Our starting design was a helical minibinder of 66 residues, and it had no settled way of sitting on its target. That target was bacterial uS9, a protein of the small ribosomal subunit. All the structures and binding effects described here were computed predictions, and none was measured at the bench.

The target sequence: MAKSNPTYTYAVGRRKTANARVRIYKTPSVPGMDKAQLSVNGKNAEVYFPGETAKASYRKPFVVTGTLTKMSASVVVEGSGKMGQLDATVHGIARALAVLDRDAYRSLLKSAGLLTRDARKRQRRMVGTGGKARRAKQSPKR

The starting binder: QSEPFRALLRHFVSQLRLMAEDADAEDLLMVIDSMIQDFKEQGFSPDEVETGRATLMRVFDEIMAQ

Structure prediction before any mutation:
């Protein structure tokens, strides 16, 4: 398969130190991975995030937008533990769907609480880092 | 600069601007780092990756200046 998919929508989800790099495809399964509606780190999500509670969680953005049978996602997660990674994954999927069709999906996702990292999201860091963010931004290189 | 690269970069810039509505500086920098990694993983040239990095950081600086 080609190294780049024909069309995808990209977003990043975050939960504490976990992040999830999400690509949403307008196909029922992940390109190159038949019958996987969601892949995580190269594995079917049912393998990476086992259990019915996790399944309900990572499917929720697709259910809320009515895209579960129409769209698929591939996700690369890192950081924190599995629960933090799951939360980041859900957040990233929601962000990607909101970007995909802001008018149709964003309000549904926001009403479901899926576009926030936390009820107390950003934890007032913007206030304390407005000026310091510019100084602290010497280089974000890795 | 190849057209696939330019299209992806425009997409990433657009995403950053939308996210700025609800994200703090730390969040945006983590997203930018992930976007740069994605350029590398897709196999774009080092010059393209550097152009992407510089562009994304310029957009970040613009967002923070507000």
């Amino acid at each position: 398969m080609a190294k780049s998919n024909p069309t995808y929508t990209y977003a990043v989800g975050r939960r504490k130190t976990a992040n999830a790099r999400v690509r949403i495809y307008k196909t029922p399964s992940v390109p190159g991975m038949d019958k996987a509606q969601l892949s995580v780190n190269g594995k079917n999500a049912e393998v990476y995030f086992p259990g019915e509670t996790a399944k309900a969680s990572y499917r929720k953005p697709f259910v809320v937008t009515g895209t579960l049978t129409k769209m698929s996602a591939s996700v690369v997660v890192e950081g924190s533990g599995k629960m933090g990674q799951l939360d980041a994954t859900v957040h990233g999927i929601a962000r990607a769907l909101a970007v995909l069709d802001r008018d149709a999906y964003r309000s549904l996702l926001k009403s479901a609480g899926l576009l926030t990292r936390d009820a107390r999201k950003r934890q007032r860091r913007m206030v304390g880092t407005g000026g310091k963010a510019r100084r602290a931004k010497q280089s974000p290189k890795r | 600069q190849s057209e696939p690269f330019r299209a992806l970069l425009r997409h990433f810039v657009s995403q950053l601007r939308l996210m700025a509505e609800d994200a703090d500086a730390e969040d945006l920098l983590m997203v930018i780092d992930s976007m740069i990694q994605d350029f590398k993983e897709q196999g774009f040239s080092p010059d393209e990756v550097e152009t992407g990095r510089a562009t994304l950081m310029r957009v970040f600086d613009e967002i923070m200046a507000q």

Each trial made one or two substitutions in the best binder so far, which we will call the template, and the result was compared with that template.

## Trial 1: D27Y+L29F

The first trial put aromatic rings in place of an aspartate and a leucine in the binder's second helix. With the template's placement uncertain, neither old residue had an identifiable partner. The variant ranked about level with the template and was not kept. It found no definite seat either.

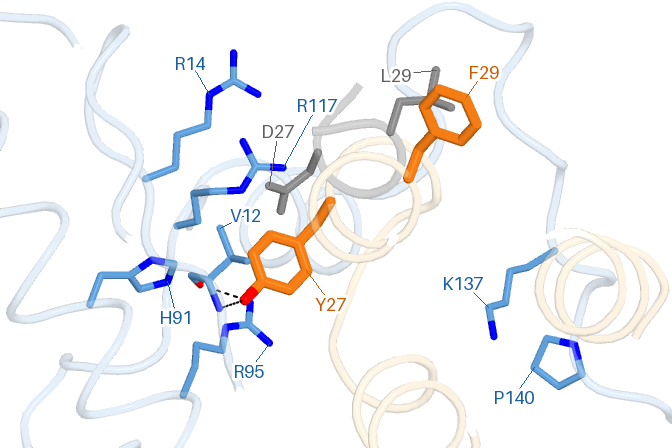
Binder substitutions D27Y+L29F, with old side chains in gray, new ones in orange, and target residues including V12, R14 and R95 in blue. Each close-up shows one of several predicted models, with close polar atoms joined by dashes; the description keeps to bonds found in a majority of the models.

## Trial 2: E26Q+E41W

Next, two glutamates of the same helix, neither with known contacts, became a neutral amide and a large aromatic. Predicted binding was essentially unchanged, so the template stayed. The binder's position remained unresolved, leaving no contacts to interpret.

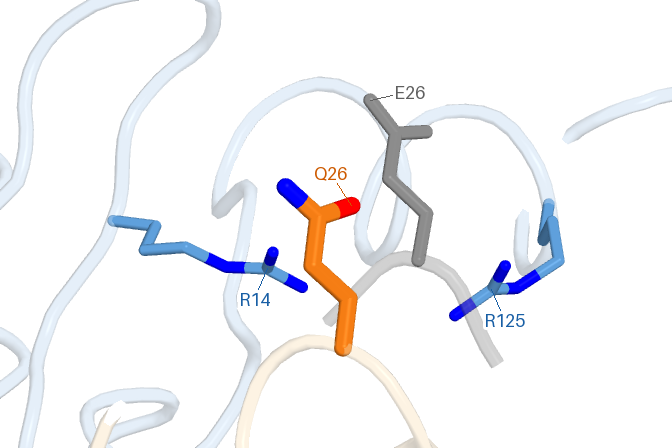
Binder substitution E26Q, with target R14 and R125.

## Trial 3: D27F+S34Q

Here binder D27 became phenylalanine, and S34, two turns along the second helix, grew into glutamine. Neither had an established partner. This pair was expected to hurt and was dropped. Without a reliable arrangement of the complex, we could not say why, or which substitution was responsible.

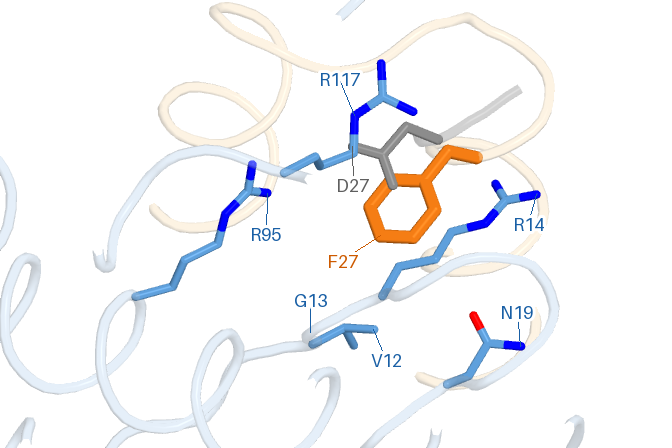
Binder substitution D27F, with target residues including V12, R14 and R95.

## Trial 4: D33Q

A single substitution removed the charge of binder D33, another second-helix residue without defined contacts, while keeping the position polar. The ranking hardly moved, and the template was retained. The glutamine version was just as unsettled on the target.

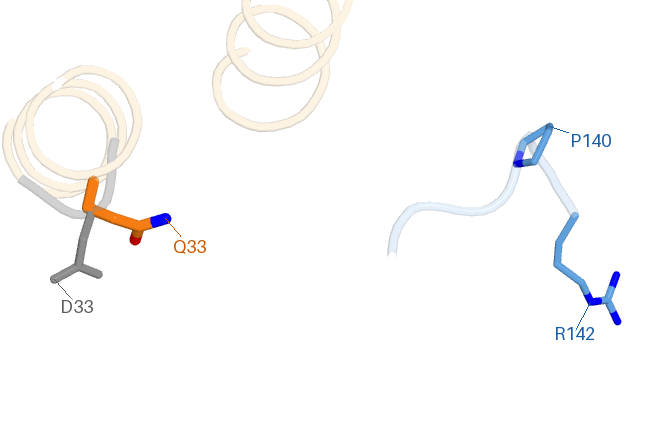
Binder substitution D33Q, with target P140 and R142.

## Trial 5: L18F+D27N

This trial made L18 in the binder's first helix aromatic and turned D27 in the second into its neutral counterpart, asparagine. What the old residues touched was unknown. The variant was predicted to bind worse and was set aside. It too lacked a dependable placement, so contacts offered no explanation.

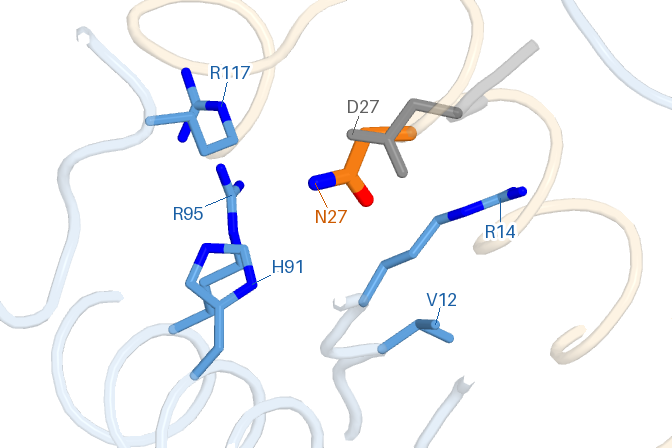
Binder substitution D27N, with target residues including R14, R95 and R117.

## Trial 6: D38I

Binder D38, in the second helix and with no assignable partner, gave way to a branched, hydrophobic isoleucine. The design ranked lower, and the aspartate stayed. No clear interface emerged, although this lone change suggested that the position might prefer a polar or acidic side chain.

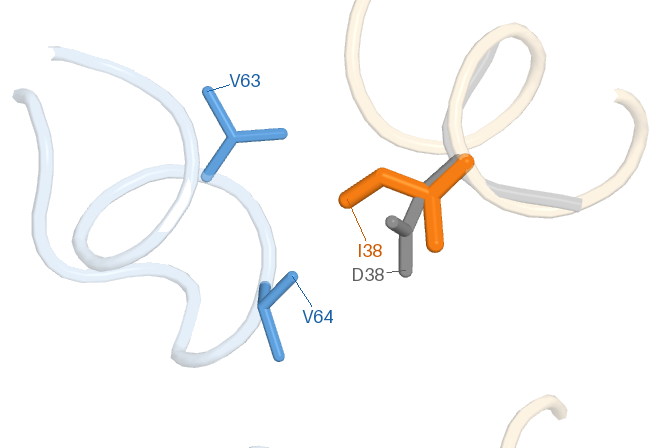
Binder substitution D38I, with the old binder laid onto the new pose and target V63 and V64 drawn.

## Trial 7: D33Y

Binder D33, still without defined contacts, now became tyrosine. This was expected neither to help nor to hurt, and the template stood. The docking remained uncertain. With both an amide and a ring tolerated, position 33 seemed to matter little in this background.

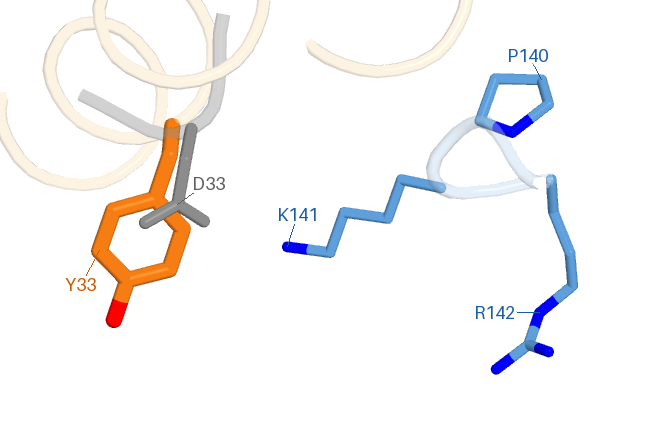
Binder substitution D33Y, with target P140, K141 and R142.

## Trial 8: M19Y+M30D

Two binder methionines with no established contacts were replaced, M19 in the first helix by tyrosine and M30 in the second by aspartate. The result ranked about the same and was not carried forward.

Yet this time there were contacts to read. Binder Y19 hydrogen-bonded to the backbone of target V12 and to target R95, against which it also rested. Binder D30 lay against target R14 in a salt bridge. Plausible contacts alone evidently did not guarantee a higher rank.

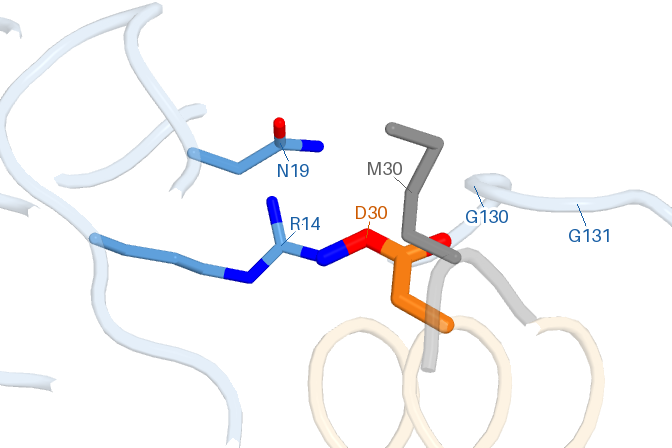
Binder substitution M30D, with target R14, N19, G130 and G131.

## Trial 9: S34D

Binder S34, a small second-helix residue with no identifiable partner, became a negatively charged aspartate. This design was predicted to bind better, and it became the template.

The new D34 sat against target Y10 and R21 and formed a salt bridge with the arginine. A short acidic side chain meeting a positive charge probably helped fix the helix in one position, and the gain belonged to this substitution alone.

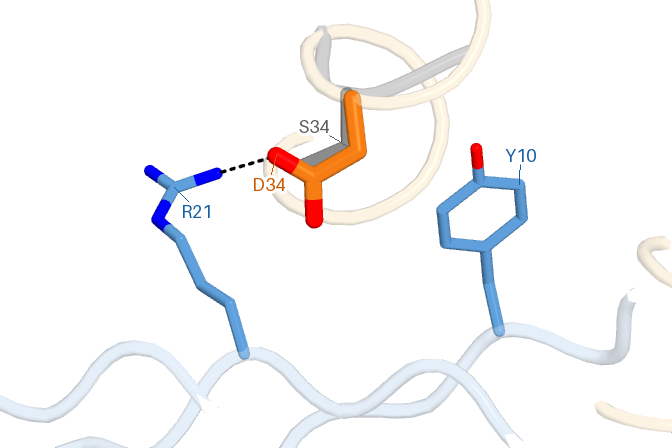
Binder substitution S34D, with the old binder laid onto the new pose and target Y10 and R21 drawn.

## Trial 10: D34W+E41Y

Two acids in the template's second helix became aromatics. D34 had touched target Y10 and paired with R21, while E41 had only grazed target R23. The variant ranked lower and was discarded.

The binder no longer had a well-defined seat. Losing the salt bridge to target R21 was a likely cause, though the tyrosine could also have contributed.

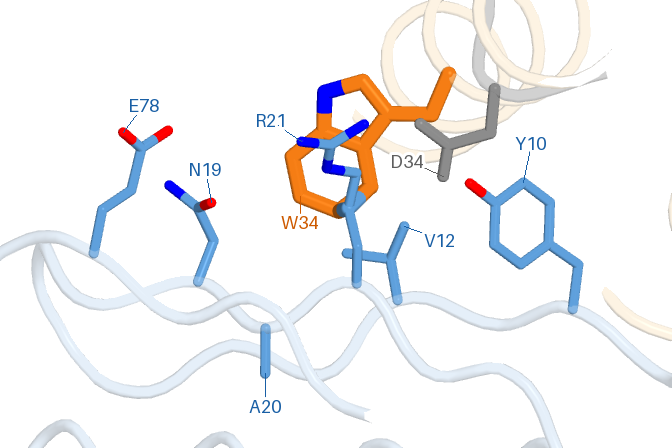
Binder substitution D34W, with target residues including Y10, V12 and R21.

## Trial 11: H11N+M19N

Two residues in the binder's first helix became asparagine. H11 had hydrogen-bonded to the backbone of target Y8, and M19 had made only glancing contact with target Y10, A11 and V99. The pair ranked far higher and joined D34 in a new template.

Binder N11 now rested on target T7, and binder N19 hydrogen-bonded to the backbone of target Y10. Elsewhere, binder D27 gained contact with target V12, and binder Q42 gained a hydrogen bond to the backbone of target P6. A short amide can satisfy exposed backbone groups on a strand, which may have seated the whole binder better. We could not divide the credit between the two substitutions.

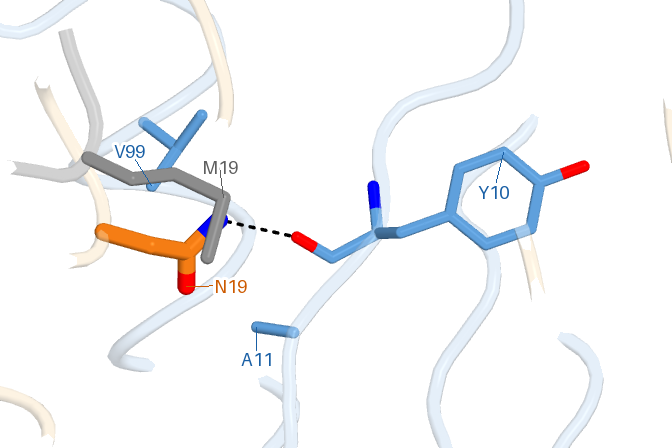
Binder substitution M19N, with target Y10, A11 and V99.

## Trial 12: N19W+D38K

Both residues changed here had engaged target Y10. Binder N19, which became tryptophan, had bonded to its backbone, and binder D38, which became lysine, had leaned on it and hydrogen-bonded to it. Predicted binding was far worse, so the template was kept.

The complex lost its definite arrangement. Disturbing both links to target Y10 could explain that, as could bringing a positive charge to an arginine-rich surface. Size at binder position 19 was a less certain culprit, since tyrosine had been accommodated there in trial 8.

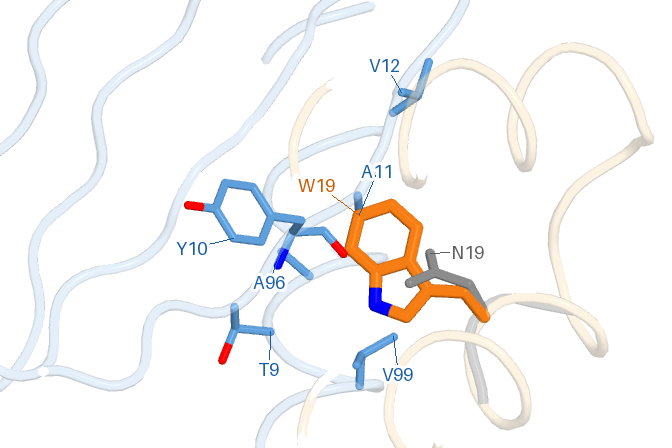
Binder substitution N19W, with the variant laid onto the earlier design's pose and target residues including Y10, A11 and V99 drawn.

## Trial 13: D27Q

In this template, binder D27 lay against target V12 and R14 and formed salt bridges with target R14 and R95. Replacing it with neutral glutamine was expected to hurt badly, and the change was rejected.

Q27 still touched target V12 and R14, but the salt bridges vanished and the binder shifted. Its N11 left target T7, and its D38 moved from target Y10 to Y8. The charge at position 27 therefore appeared to hold the wider interface in register. Its removal in trial 1 may have gone unnoticed because that template had no settled pose to lose.

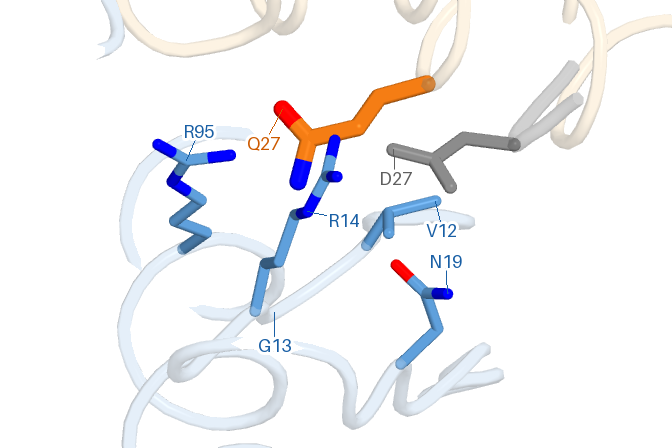
Binder substitution D27Q, with target residues including V12, R14 and R95.

## Trial 14: D27E

The same binder aspartate, touching target V12 and paired with R14 and R95, was lengthened by one carbon to glutamate. The two designs ranked about equally, and D27 remained in the template.

E27 preserved those contacts and added a salt bridge to target R117, with no evident benefit. Glutamate and glutamine are nearly the same size, so their different outcomes pointed to charge as the property that mattered here.

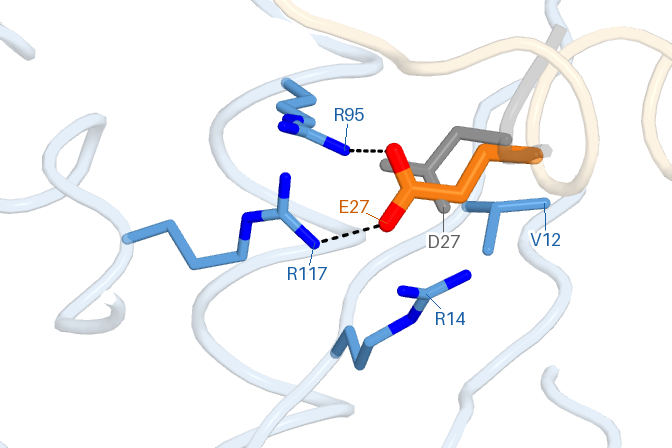
Binder substitution D27E, with target V12, R14, R95 and R117.

## Trial 15: E21W+D22W

Two acids at the end of the binder's first helix became tryptophans. E21 had rested on target R102 and formed salt bridges with R102 and R106. D22 had paired with target R106 and used its own backbone to hydrogen-bond to target R95. The variant fell far lower in the ranking and was dropped.

Both rings found contacts, W21 with target R102 and W22 with target R95, A98 and V99. However, the salt bridges and the bond to R95 were gone, as was the hydrogen bond from binder Q42 to target P6. Nonpolar contact apparently could not replace charge pairing along this basic target helix.

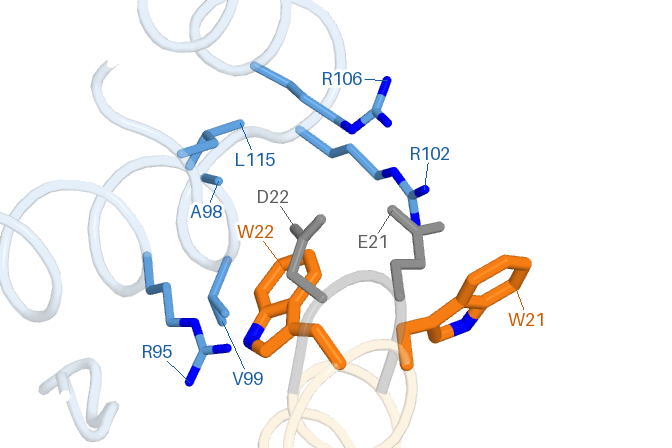
Binder substitutions E21W+D22W, with target residues including R95, V99, R102 and R106.

## Trial 16: N11H+D38F

Binder N11, which had rested on target T7, reverted to histidine. Binder D38, which had touched and hydrogen-bonded to target Y10, became phenylalanine. This design was predicted to bind far worse, leaving the template in place.

H11 merely brushed target T7 and Y8, while F38 lay against Y8. Binder D34 switched its salt bridge from target R21 to R23, and the links from binder D27 to target V12 and binder Q42 to target P6 were lost. The second helix seemed to have slipped, though either substitution could have caused it.

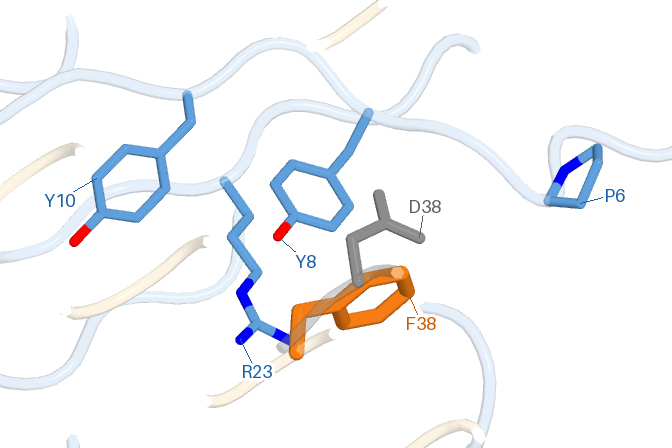
Binder substitution D38F, with target P6, Y8, Y10 and R23.

## Trial 17: Q15H+D38Y

Binder Q15, in the first helix, became histidine, and D38, the partner of target Y10, became tyrosine. Q15 had hydrogen-bonded to the backbone of target Y8 and Y10 while nestling against T9 and V99. Together the substitutions were expected to hurt greatly, and neither was kept.

H15 touched target Y8, T9 and V99 without those hydrogen bonds, and Y38 lay against target Y8 and R23. Binder F12 moved from target Y10 to Y8, binder D34 traded target R21 for R23, and binder N11 lost target T7. Glutamine's amide can donate and accept hydrogen bonds along a strand in a geometry that histidine may not match, but the loss of D38 could have mattered just as much.

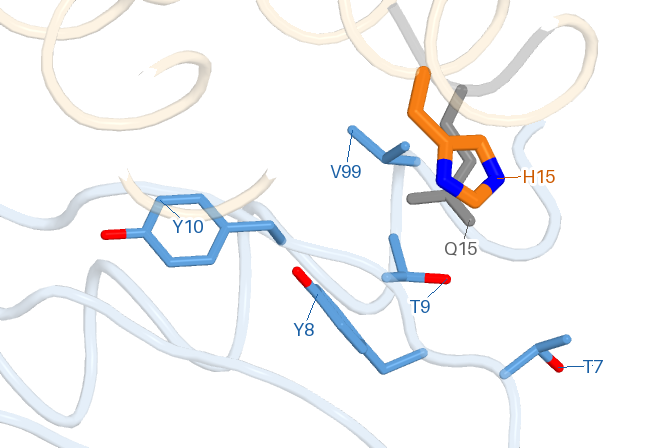
Binder substitution Q15H, with target T7, Y8, T9, Y10 and V99.

## The best design and what this target wanted

The best design came from trial 11 and carried H11N+M19N+S34D. It ranked far higher than the start, and its interface was predicted with confidence.

Its sequence: QSEPFRALLRNFVSQLRLNAEDADAEDLLMVIDDMIQDFKEQGFSPDEVETGRATLMRVFDEIMAQ

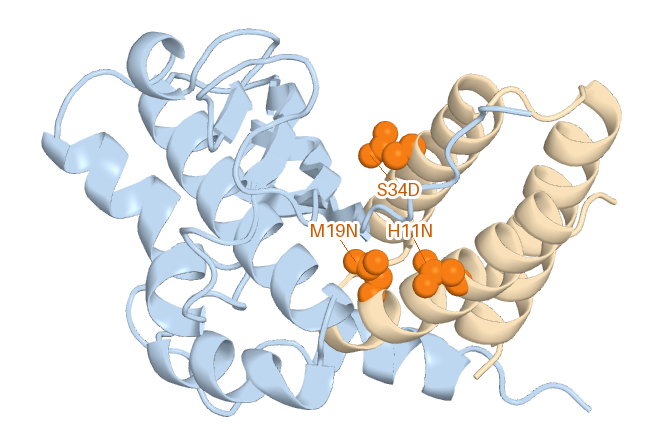
The whole final complex, with the target in pale blue, the binder in pale orange, and side chains that differ from the start as orange spheres.

So what did the predictions favor? First, they favored acids facing the target's arginines. Binder D27 paired with target R14 and R95, and binder D34 with target R21. Single substitutions supported both positions, with glutamate serving about equally at 27. Binder E21 and D22 met the target helix bearing R102 and R106, while binder E26 and E41 reached target R14 and R23, respectively.

Second, they favored amides along the target backbone from P6 to Y10. Binder Q15, N19 and Q42 supplied hydrogen bonds there, with N11 resting on target T7, although positions 11, 15 and 19 were only ever changed in pairs and 42 was never varied. Binder D38 also bonded to target Y10, and every variant that replaced it ranked lower.

Hydrophobic residues completed the modelled interface, with binder F12 and M35 on target Y10, L18 on target V99, V31 on target A11, and M30 on target V12, N19 and R21. What the predictions argued against was trading the interface's acids and amides for bulky rings, or removing a negative charge that faced an arginine. They favored a binder that matched this target's positive charges and satisfied its exposed backbone.